# Lab notebook: nanobody variants against a DUF3887 domain-containing protein

The target is a DUF3887 domain-containing protein from Bacteroidaceae.

Target sequence: MKQMMLLICCLLPIFSSCSSDESSTANFTVRYQEHSPWTIDPAIVETILEYQDQQQLINNSIPITIDHAELTDEDLRDMAMQAAGQAFQNMEKYDYNQVIRDAGLSVSEPVTLTISYQVGLIGNWGDDFISYVSFPLKINLQ

Starting nanobody, numbered sequentially from its first residue: QVQLQESGGGLVQAGGSLRLSCAASGSSIESKLVGWYRQAPGKQREFVAISVREFEYYAGSVKGRFTISRDNAKNTVYLQMNSLEPEDTAVYYCNVYLDNENYWGQGTQVTVSA

Backbone model:
Amino acid sequence: MKQMMLLICCLLPIFSSCSSDESSTANFTVRYQEHSPWTIDPAIVETILEYQDQQQLINNSIPITIDHAELTDEDLRDMAMQAAGQAFQNMEKYDYNQVIRDAGLSVSEPVTLTISYQVGLIGNWGDDFISYVSFPLKINLQ
Amino acid sequence: QVQLQESGGGLVQAGGSLRLSCAASGSSIESKLVGWYRQAPGKQREFVAISVREFEYYAGSVKGRFTISRDNAKNTVYLQMNSLEPEDTAVYYCNVYLDNENYWGQGTQVTVSA
Repeated sequence: MKQMMLLICCLLPIFSSCSSDESSTANFTVRYQEHSPWTIDPAIVETILEYQDQQQLINNSIPITIDHAELTDEDLRDMAMQAAGQAFQNMEKYDYNQVIRDAGLSVSEPVTLTISYQVGLIGNWGDDFISYVSFPLKINLQ
Repeated sequence: QVQLQESGGGLVQAGGSLRLSCAASGSSIESKLVGWYRQAPGKQREFVAISVREFEYYAGSVKGRFTISRDNAKNTVYLQMNSLEPEDTAVYYCNVYLDNENYWGQGTQVTVSA
């Protein structure tokens, strides 16, 4: 009975939770890096970032698992790219024009705000951040 | 919920080309994070390529040879594989990240003979 169930699990790896026994998870953090244009009202950028923090889009953990027992720097870069893709998809769900309007802010003329984020790992003591990739989010403010 | 069906695998000689397709149903994949992964016999599943919006990321071993693309009208993801090598032999899986969940296809076999 035990051996037959184990064989069925090993024969159907696609449909079961029987992934490789040797897998690793890294928990990536997304954080603000920079923005453009530099002339935009800093309160607008701060309001957007504070909202993203409240929605756990930045400064929060994104777990990425791969079927490798040991992680190389190349593995970590590939995993960080996957975390960046997930973060980007989750960030674009929100209406940032509404976010700044709710805070009483506006722009005097239409502008494309580009915010760049870095994706990386925080060291065991929380004092080091190792960035692997960056990605931009473009927000058309009106 | 999303259902994914890969196709286009097969046997090809080294130096040849294949195009894999992944037809999605149940939800639109437009603007969604999509990807390809592969697993060779006796090896761990590895990342091949991902795409979201205008961004494309490739594993170093396939960069310059493989191209991920999509056709939103057909709700389909593609992997164009050129200059195939025996080391590319694997089951190829398509993946969609949607609603904080990963969805996987059943896989399509690619075999590259020397």

Every structure and every binding outcome below was computed from models of the target and binder together; none was measured.

## 1. Y97H

The mutation fell in CDR3 of the binder. In the starting design, the baseline here, Y97 hydrogen-bonded to target Q86 and lay against it, while its backbone hydrogen-bonded to target Q89. Histidine is also a ring, but a smaller one without the phenol hydroxyl.

In the presence of Y97H, binding to the target appeared diminished in the prediction, and the baseline was kept. The model could not place the variant reliably, so its new contacts are unknown. The likely reason is that histidine could not replace both the bulk and the hydroxyl that tyrosine offered Q86.

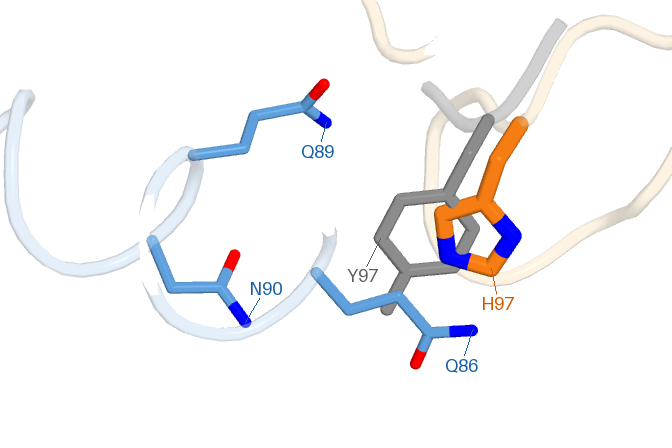
Close-up of Y97H with target residues Q86, Q89 and N90; the old side chain is gray, the new one orange and the target's residues blue. Each close-up shows one of several predicted models, with close polar atoms joined by dashes; some don't hold up in repeat predictions, and the text doesn't count them.

## 2. L33H

L33 sits in CDR1. In the baseline its side chain rested on target G85 and Q86, and its backbone hydrogen-bonded to Q89. The mutation exchanged an oily side chain for a polar ring.

Taken alone, the L33H variant was predicted to bind the target less tightly than the baseline, which stayed in place. No dependable pose came out of the model. Histidine's polarity probably suited the leucine's packing spot poorly.

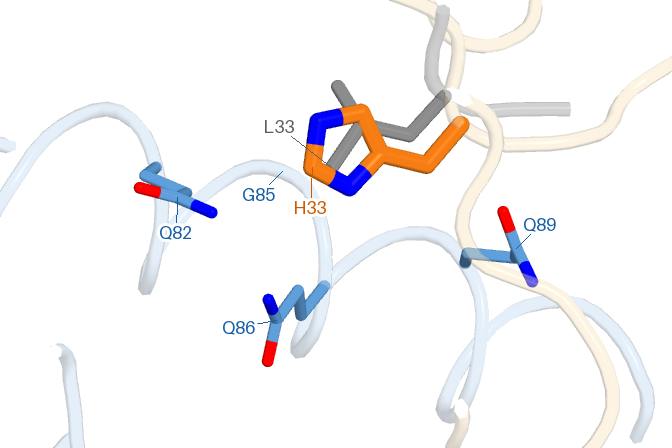
Close-up of L33H with target residues Q82, G85, Q86 and Q89.

## 3. S31H and L33N

This variant carried two CDR1 mutations. S31 only grazed target Q89 and E92, whereas L33 packed against G85 and Q86 and made its backbone hydrogen bond to Q89. Histidine added bulk at position 31; asparagine put a polar amide at 33.

As far as binding the target went, S31H with L33N was predicted to be strongly detrimental, and the baseline was unchanged. The binding pose was too uncertain to read contacts from. Loss of the oily side chain at 33 may have contributed, but the pair cannot be split on this evidence.

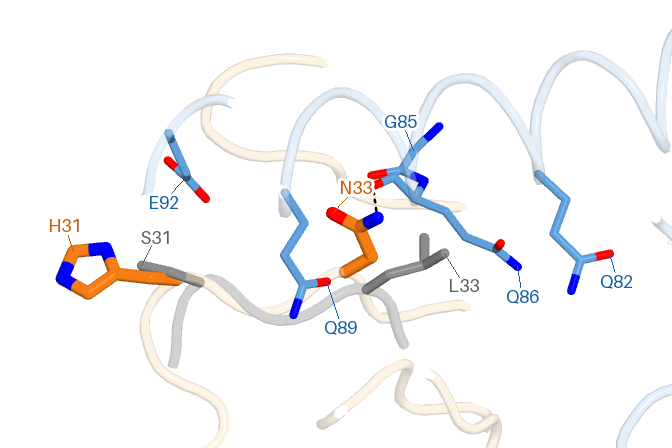
Close-up of L33N and S31H with target residues Q82, G85, Q86, Q89 and E92.

## 4. Y97P

The mutation returned to CDR3, where Y97 of the baseline paired with target Q86 through a hydrogen bond and packing, and with Q89 through its backbone. Proline is small, has no hydroxyl, and lacks the backbone N–H of other residues.

If the binder was given Y97P, it was predicted to bind the target worse, so the baseline stood. The model settled on no trustworthy arrangement. Losing the large polar ring that met Q86 is the simplest explanation.

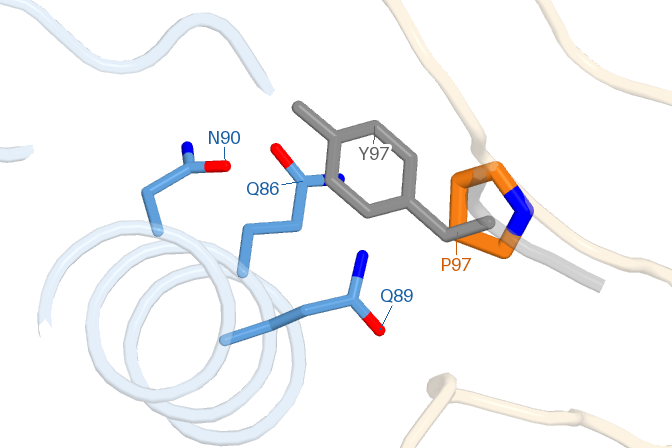
Close-up of Y97P, laid onto the earlier design's pose, with target residues Q86, Q89 and N90.

## 5. Y57F and Y97L

Two tyrosines were changed together. Y57, in CDR2, packed on target M81; Y97, in CDR3, held Q86 by a hydrogen bond and packing and reached Q89 through its backbone. Y57F removed only a hydroxyl, while Y97L removed both the ring and the hydroxyl.

Y57F with Y97L: a worse binder, by prediction, and not carried forward. The variant's contacts could not be assigned with confidence. Leucine at 97 cannot hydrogen-bond to Q86 through its side chain, which may have mattered, though the share of each mutation is unresolved.

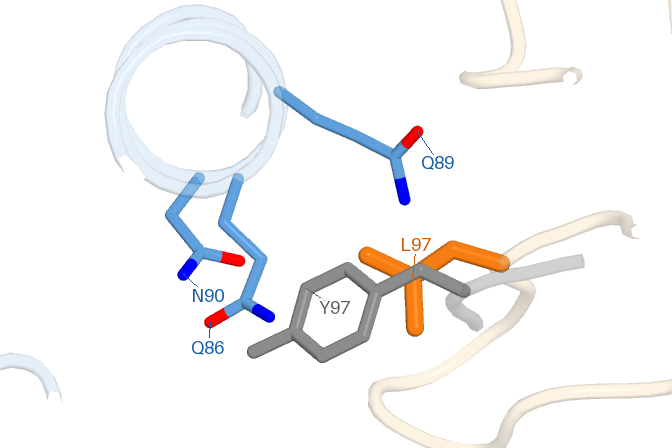
Close-up of Y97L with target residues Q86, Q89 and N90.

## 6. R53Y and F55P

Both mutations lay in CDR2. R53 formed a salt bridge with target E92 and packed on E92 and F88; F55 packed on F88 and P136. The variant replaced the positive charge with a neutral ring and the phenylalanine ring with a small proline.

The R53Y and F55P variant was predicted to lose a great deal of affinity for the target, and the baseline remained. Its pose was not reliable. The loss of a charge facing E92 and of an aromatic surface facing F88 fits the result, but the two effects were not separated.

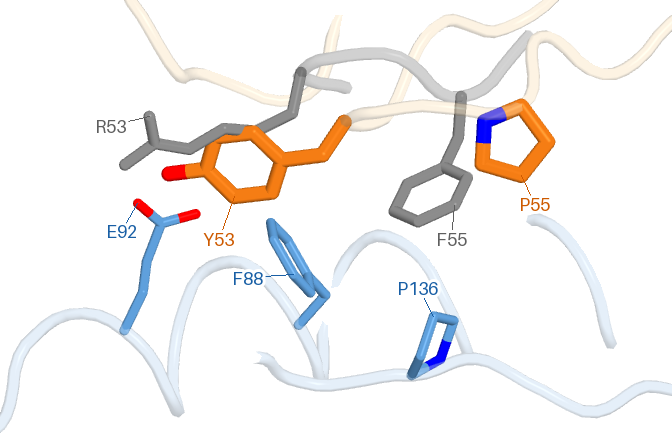
Close-up of R53Y and F55P, laid onto the earlier design's pose, with target residues F88, E92 and P136.

## 7. L98M

L98 is in CDR3, next to Y97, and had no steady contact with the target in the baseline. Methionine is similarly oily but longer and more flexible.

In the presence of L98M, binding to the target appeared enhanced in the prediction, and the variant became the new baseline. M98 now grazed target Q89. So light a touch does not really account for the gain.

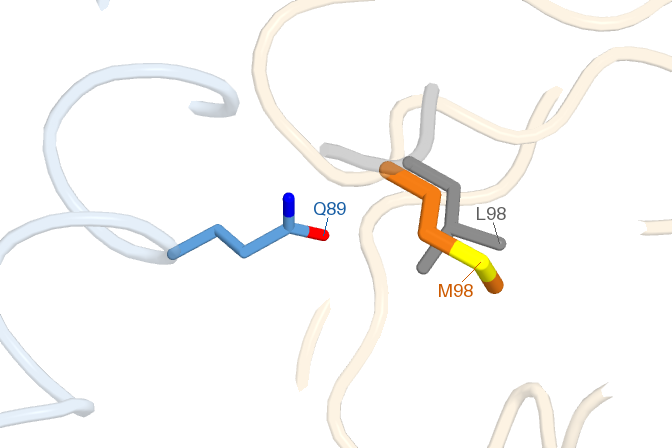
Close-up of L98M with target residue Q89.

## 8. I50L

I50, in CDR2, packed on target M81 and Q82. The mutation kept the size and oiliness of the side chain and altered only its branching.

Taken alone, the I50L variant was predicted to bind the target more tightly than the baseline, and it took over that role, with M98 retained. L50 packed on the same two residues, M81 and Q82. A slightly better fit against them is possible, but the contacts do not show it.

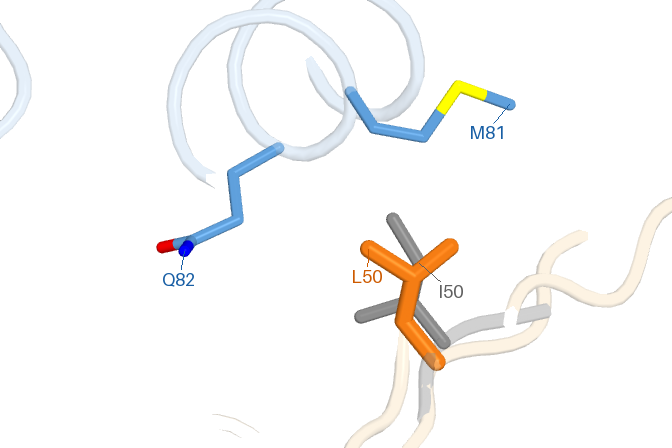
Close-up of I50L with target residues M81 and Q82.

## 9. Y97N

In the current baseline, Y97 packed on target Q86 and its backbone hydrogen-bonded to Q89. Asparagine can hydrogen-bond too, but it is much smaller and not aromatic.

As far as binding the target went, Y97N was predicted to be severely detrimental, and the baseline held. N97 kept the backbone bond to Q89 and added a side-chain hydrogen bond to the same residue, but its packing on Q86 was gone. Elsewhere, binder Y57 lost its hydrogen bond to and packing on target D78. The extra polar contact probably did not repay the lost ring surface.

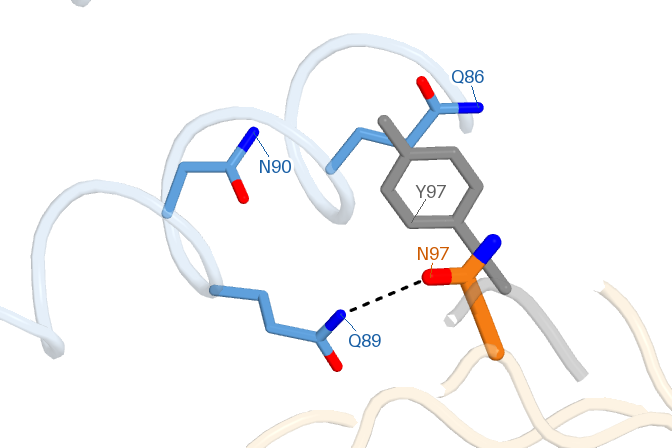
Close-up of Y97N with target residues Q86, Q89 and N90.

## 10. Y57D

Y57, in CDR2, hydrogen-bonded to target R77 and D78 in the baseline and packed on both, as well as on M81. Aspartate swapped this broad ring for a short, negatively charged side chain.

If the binder was given Y57D, it was predicted to bind the target far worse, so the mutation was dropped. No new contacts could be read with confidence. Losing the ring surface, and placing an acid near the acidic D78, would both be expected to hurt.

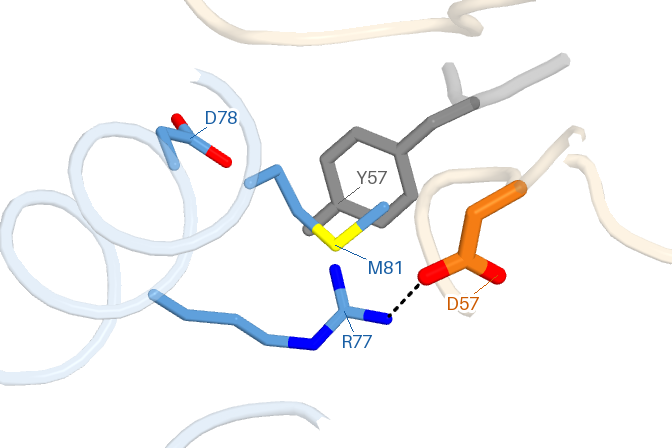
Close-up of Y57D with target residues R77, D78 and M81.

## 11. N102H

N102 lies in CDR3 and made only a glancing contact with target Q86. Histidine replaced its small amide with a larger polar ring.

N102H: a much worse binder, by prediction, and the baseline did not change. H102 touched Q86 just as lightly as the asparagine had. The contacts therefore leave the size of the loss unexplained.

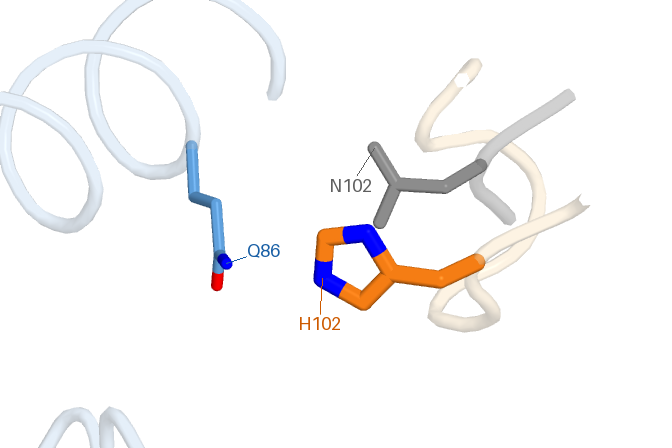
Close-up of N102H with target residue Q86.

## 12. S31R and K32L

Two neighboring CDR1 residues changed at once. S31 skimmed target Q89 and E92, and K32 packed on Q89. S31R introduced a long, positive side chain, while K32L exchanged a positive one for an oily one.

The S31R and K32L variant was predicted to gain a great deal of affinity for the target, and it became the baseline, along with M98 and L50. R31 still only skimmed Q89 and E92, and L32 still packed on Q89. A positive charge near E92 is plausibly favorable, but the contacts hardly changed and the pair was not separated.

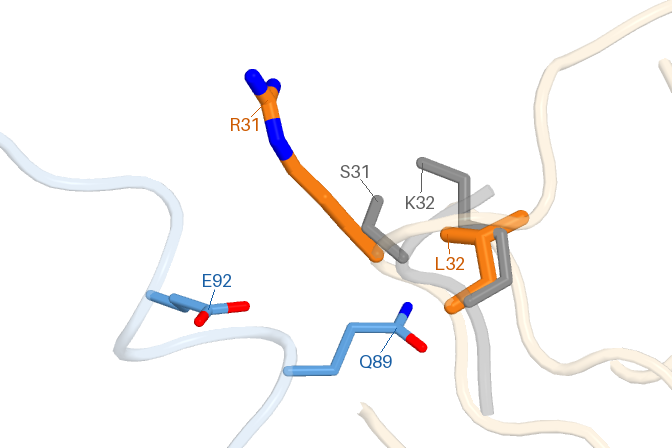
Close-up of S31R and K32L with target residues Q89 and E92.

## 13. V52F and R53T

Both mutations were in CDR2. V52 packed on target F88; R53 packed on F88 and E92 and formed a salt bridge with E92. Phenylalanine enlarged the oily side chain at 52, and threonine removed the charge at 53.

In the presence of V52F and R53T, binding to the target appeared diminished in the prediction, and the baseline was retained. F52 spread over M81, A84, G85 and F88, while T53 kept only F88. Binder R31 picked up a salt bridge with E92 and Y57 packed on R77, but F55 left F88. The added contacts evidently did not offset the losses, which may include R53's charge.

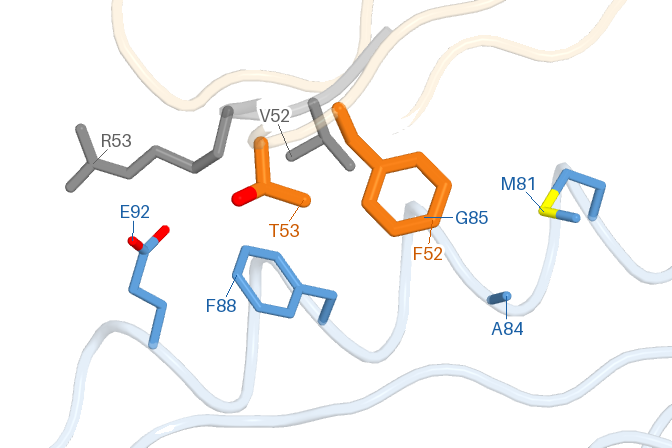
Close-up of V52F and R53T with target residues M81, A84, G85, F88 and E92.

## 14. M98L

This mutation put leucine back at CDR3 position 98, where M98 of the baseline grazed target Q89. Both side chains are oily and of similar bulk.

Taken alone, the M98L variant was predicted to bind the target about as tightly as the baseline, which was left as it was. L98 brushed Q89 in the same way, consistent with the close similarity of the two side chains.

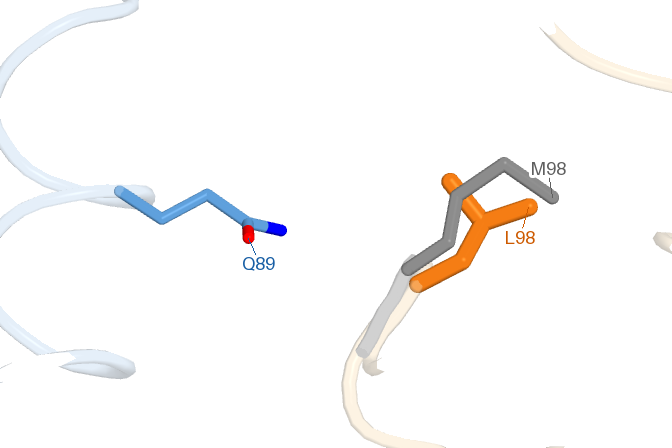
Close-up of M98L with target residue Q89.

## 15. L33N

Here the CDR1 mutation L33N was made without a partner. L33 packed on target G85 and Q86, with a backbone hydrogen bond to Q89. Asparagine is polar and can form side-chain hydrogen bonds.

As far as binding the target went, L33N was predicted to be detrimental, and the baseline persisted. N33 kept the backbone bond and packed on G85 and Q89, and its side chain hydrogen-bonded to Q89 and to the backbone of G85. It no longer packed on Q86, and binder L50 lost Q82, though F55 gained F135. Polar bonds probably did not make up for the lost oily packing.

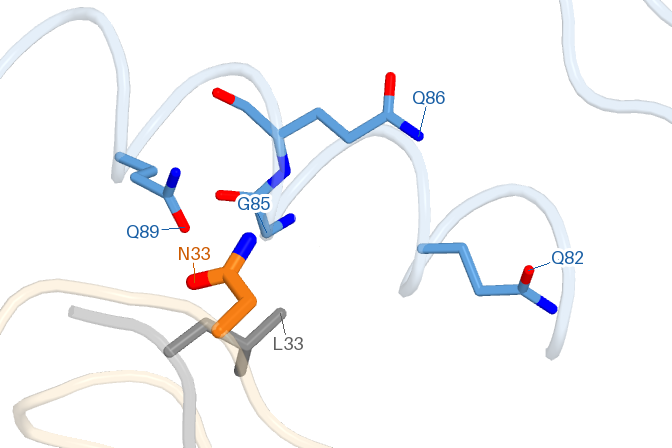
Close-up of L33N with target residues Q82, G85, Q86 and Q89.

## 16. R53T

R53, in CDR2, held target E92 through a salt bridge and packed on both E92 and F88. The mutation tested the loss of this long, charged side chain with V52 left in place.

If the binder was given R53T, it was predicted to bind the target far worse, and the baseline was kept. T53 packed only on E92. Binder R31 formed a salt bridge with E92, V52 reached Q89, and F55 exchanged P136 for F135. Even with R31 supplying a charge, the loss of R53's own charge and reach probably remained costly.

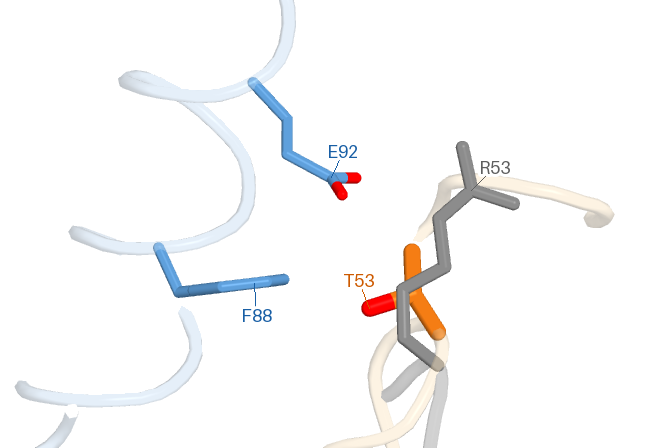
Close-up of R53T with target residues F88 and E92.

## 17. L33I

L33 of the baseline packed on target G85 and Q86 and made its backbone hydrogen bond to Q89. Isoleucine has the same size and oiliness, with its branch in a different place.

L33I: a much worse binder, by prediction, and the baseline stood. The model gave no pose firm enough to interpret, so the contacts do not explain the drop. Oiliness alone was apparently not enough at this position.

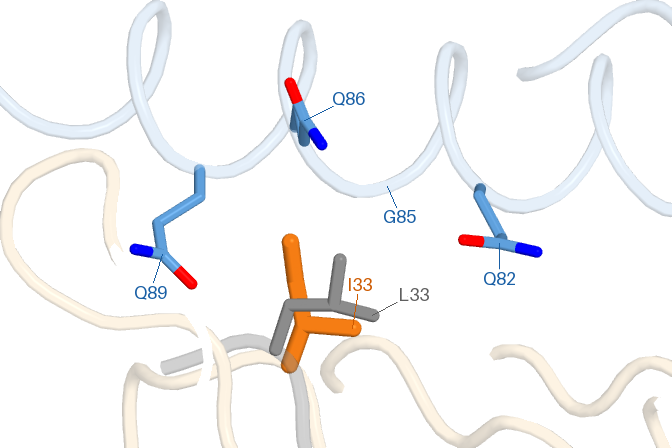
Close-up of L33I with target residues Q82, G85, Q86 and Q89.

## Final design

The overall best was the variant from entry 12, carrying S31R, K32L, I50L and L98M. It was predicted to bind far better than the starting design, with a confidently modeled interface.

Final nanobody sequence: QVQLQESGGGLVQAGGSLRLSCAASGSSIERLLVGWYRQAPGKQREFVALSVREFEYYAGSVKGRFTISRDNAKNTVYLQMNSLEPEDTAVYYCNVYMDNENYWGQGTQVTVSA

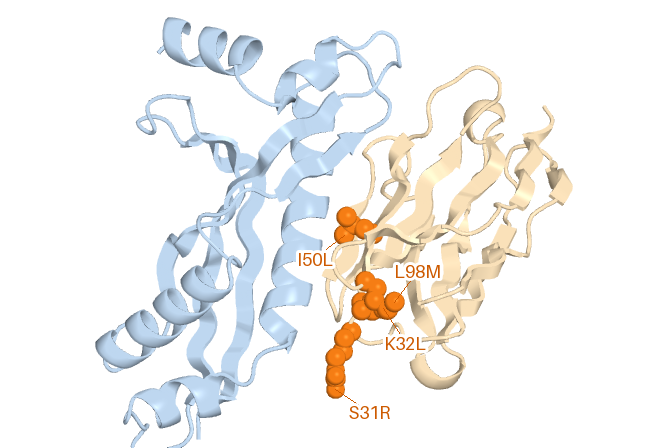
The whole final complex, with the target pale blue, the binder pale orange and the side chains that differ from the start shown as orange spheres.

## What this target wants from a binder

The predictions favor a binder that covers the target's helical surface from R77 to E92 with oily and aromatic side chains, plus a well-placed positive charge.

Position 97 favors tyrosine, whose ring and hydroxyl both engage Q86. Histidine, proline and asparagine each did worse, as did leucine alongside Y57F. Position 33 favors leucine specifically: polar replacements lost out even when they gained hydrogen bonds, and so did isoleucine.

Position 53 favors arginine, facing E92 and F88. Threonine was costly, and R31 did not compensate for it. Near F88, the baseline's V52 and F55 both packed well, but their replacements were tested only in pairs, so their separate worth is uncertain. At position 57, a large aromatic residue near R77, D78 and M81 looks preferable to an acid; the effect of losing only its hydroxyl was never isolated.

At position 50, leucine is favored over isoleucine against M81 and Q82. Arginine at 31 with leucine at 32 is favored as a pair, with no way to divide the credit. Position 98 accepts leucine or methionine in the later design, and N102 is best left alone, for reasons the contacts do not reveal.

In the framework, R45 forms a salt bridge with D67 and Y37 hydrogen-bonds to Q82. Neither was varied, so keeping them is the cautious choice. Above all, the predictions advise against trading packing for a few extra polar contacts, and against placing negative charge beside D78.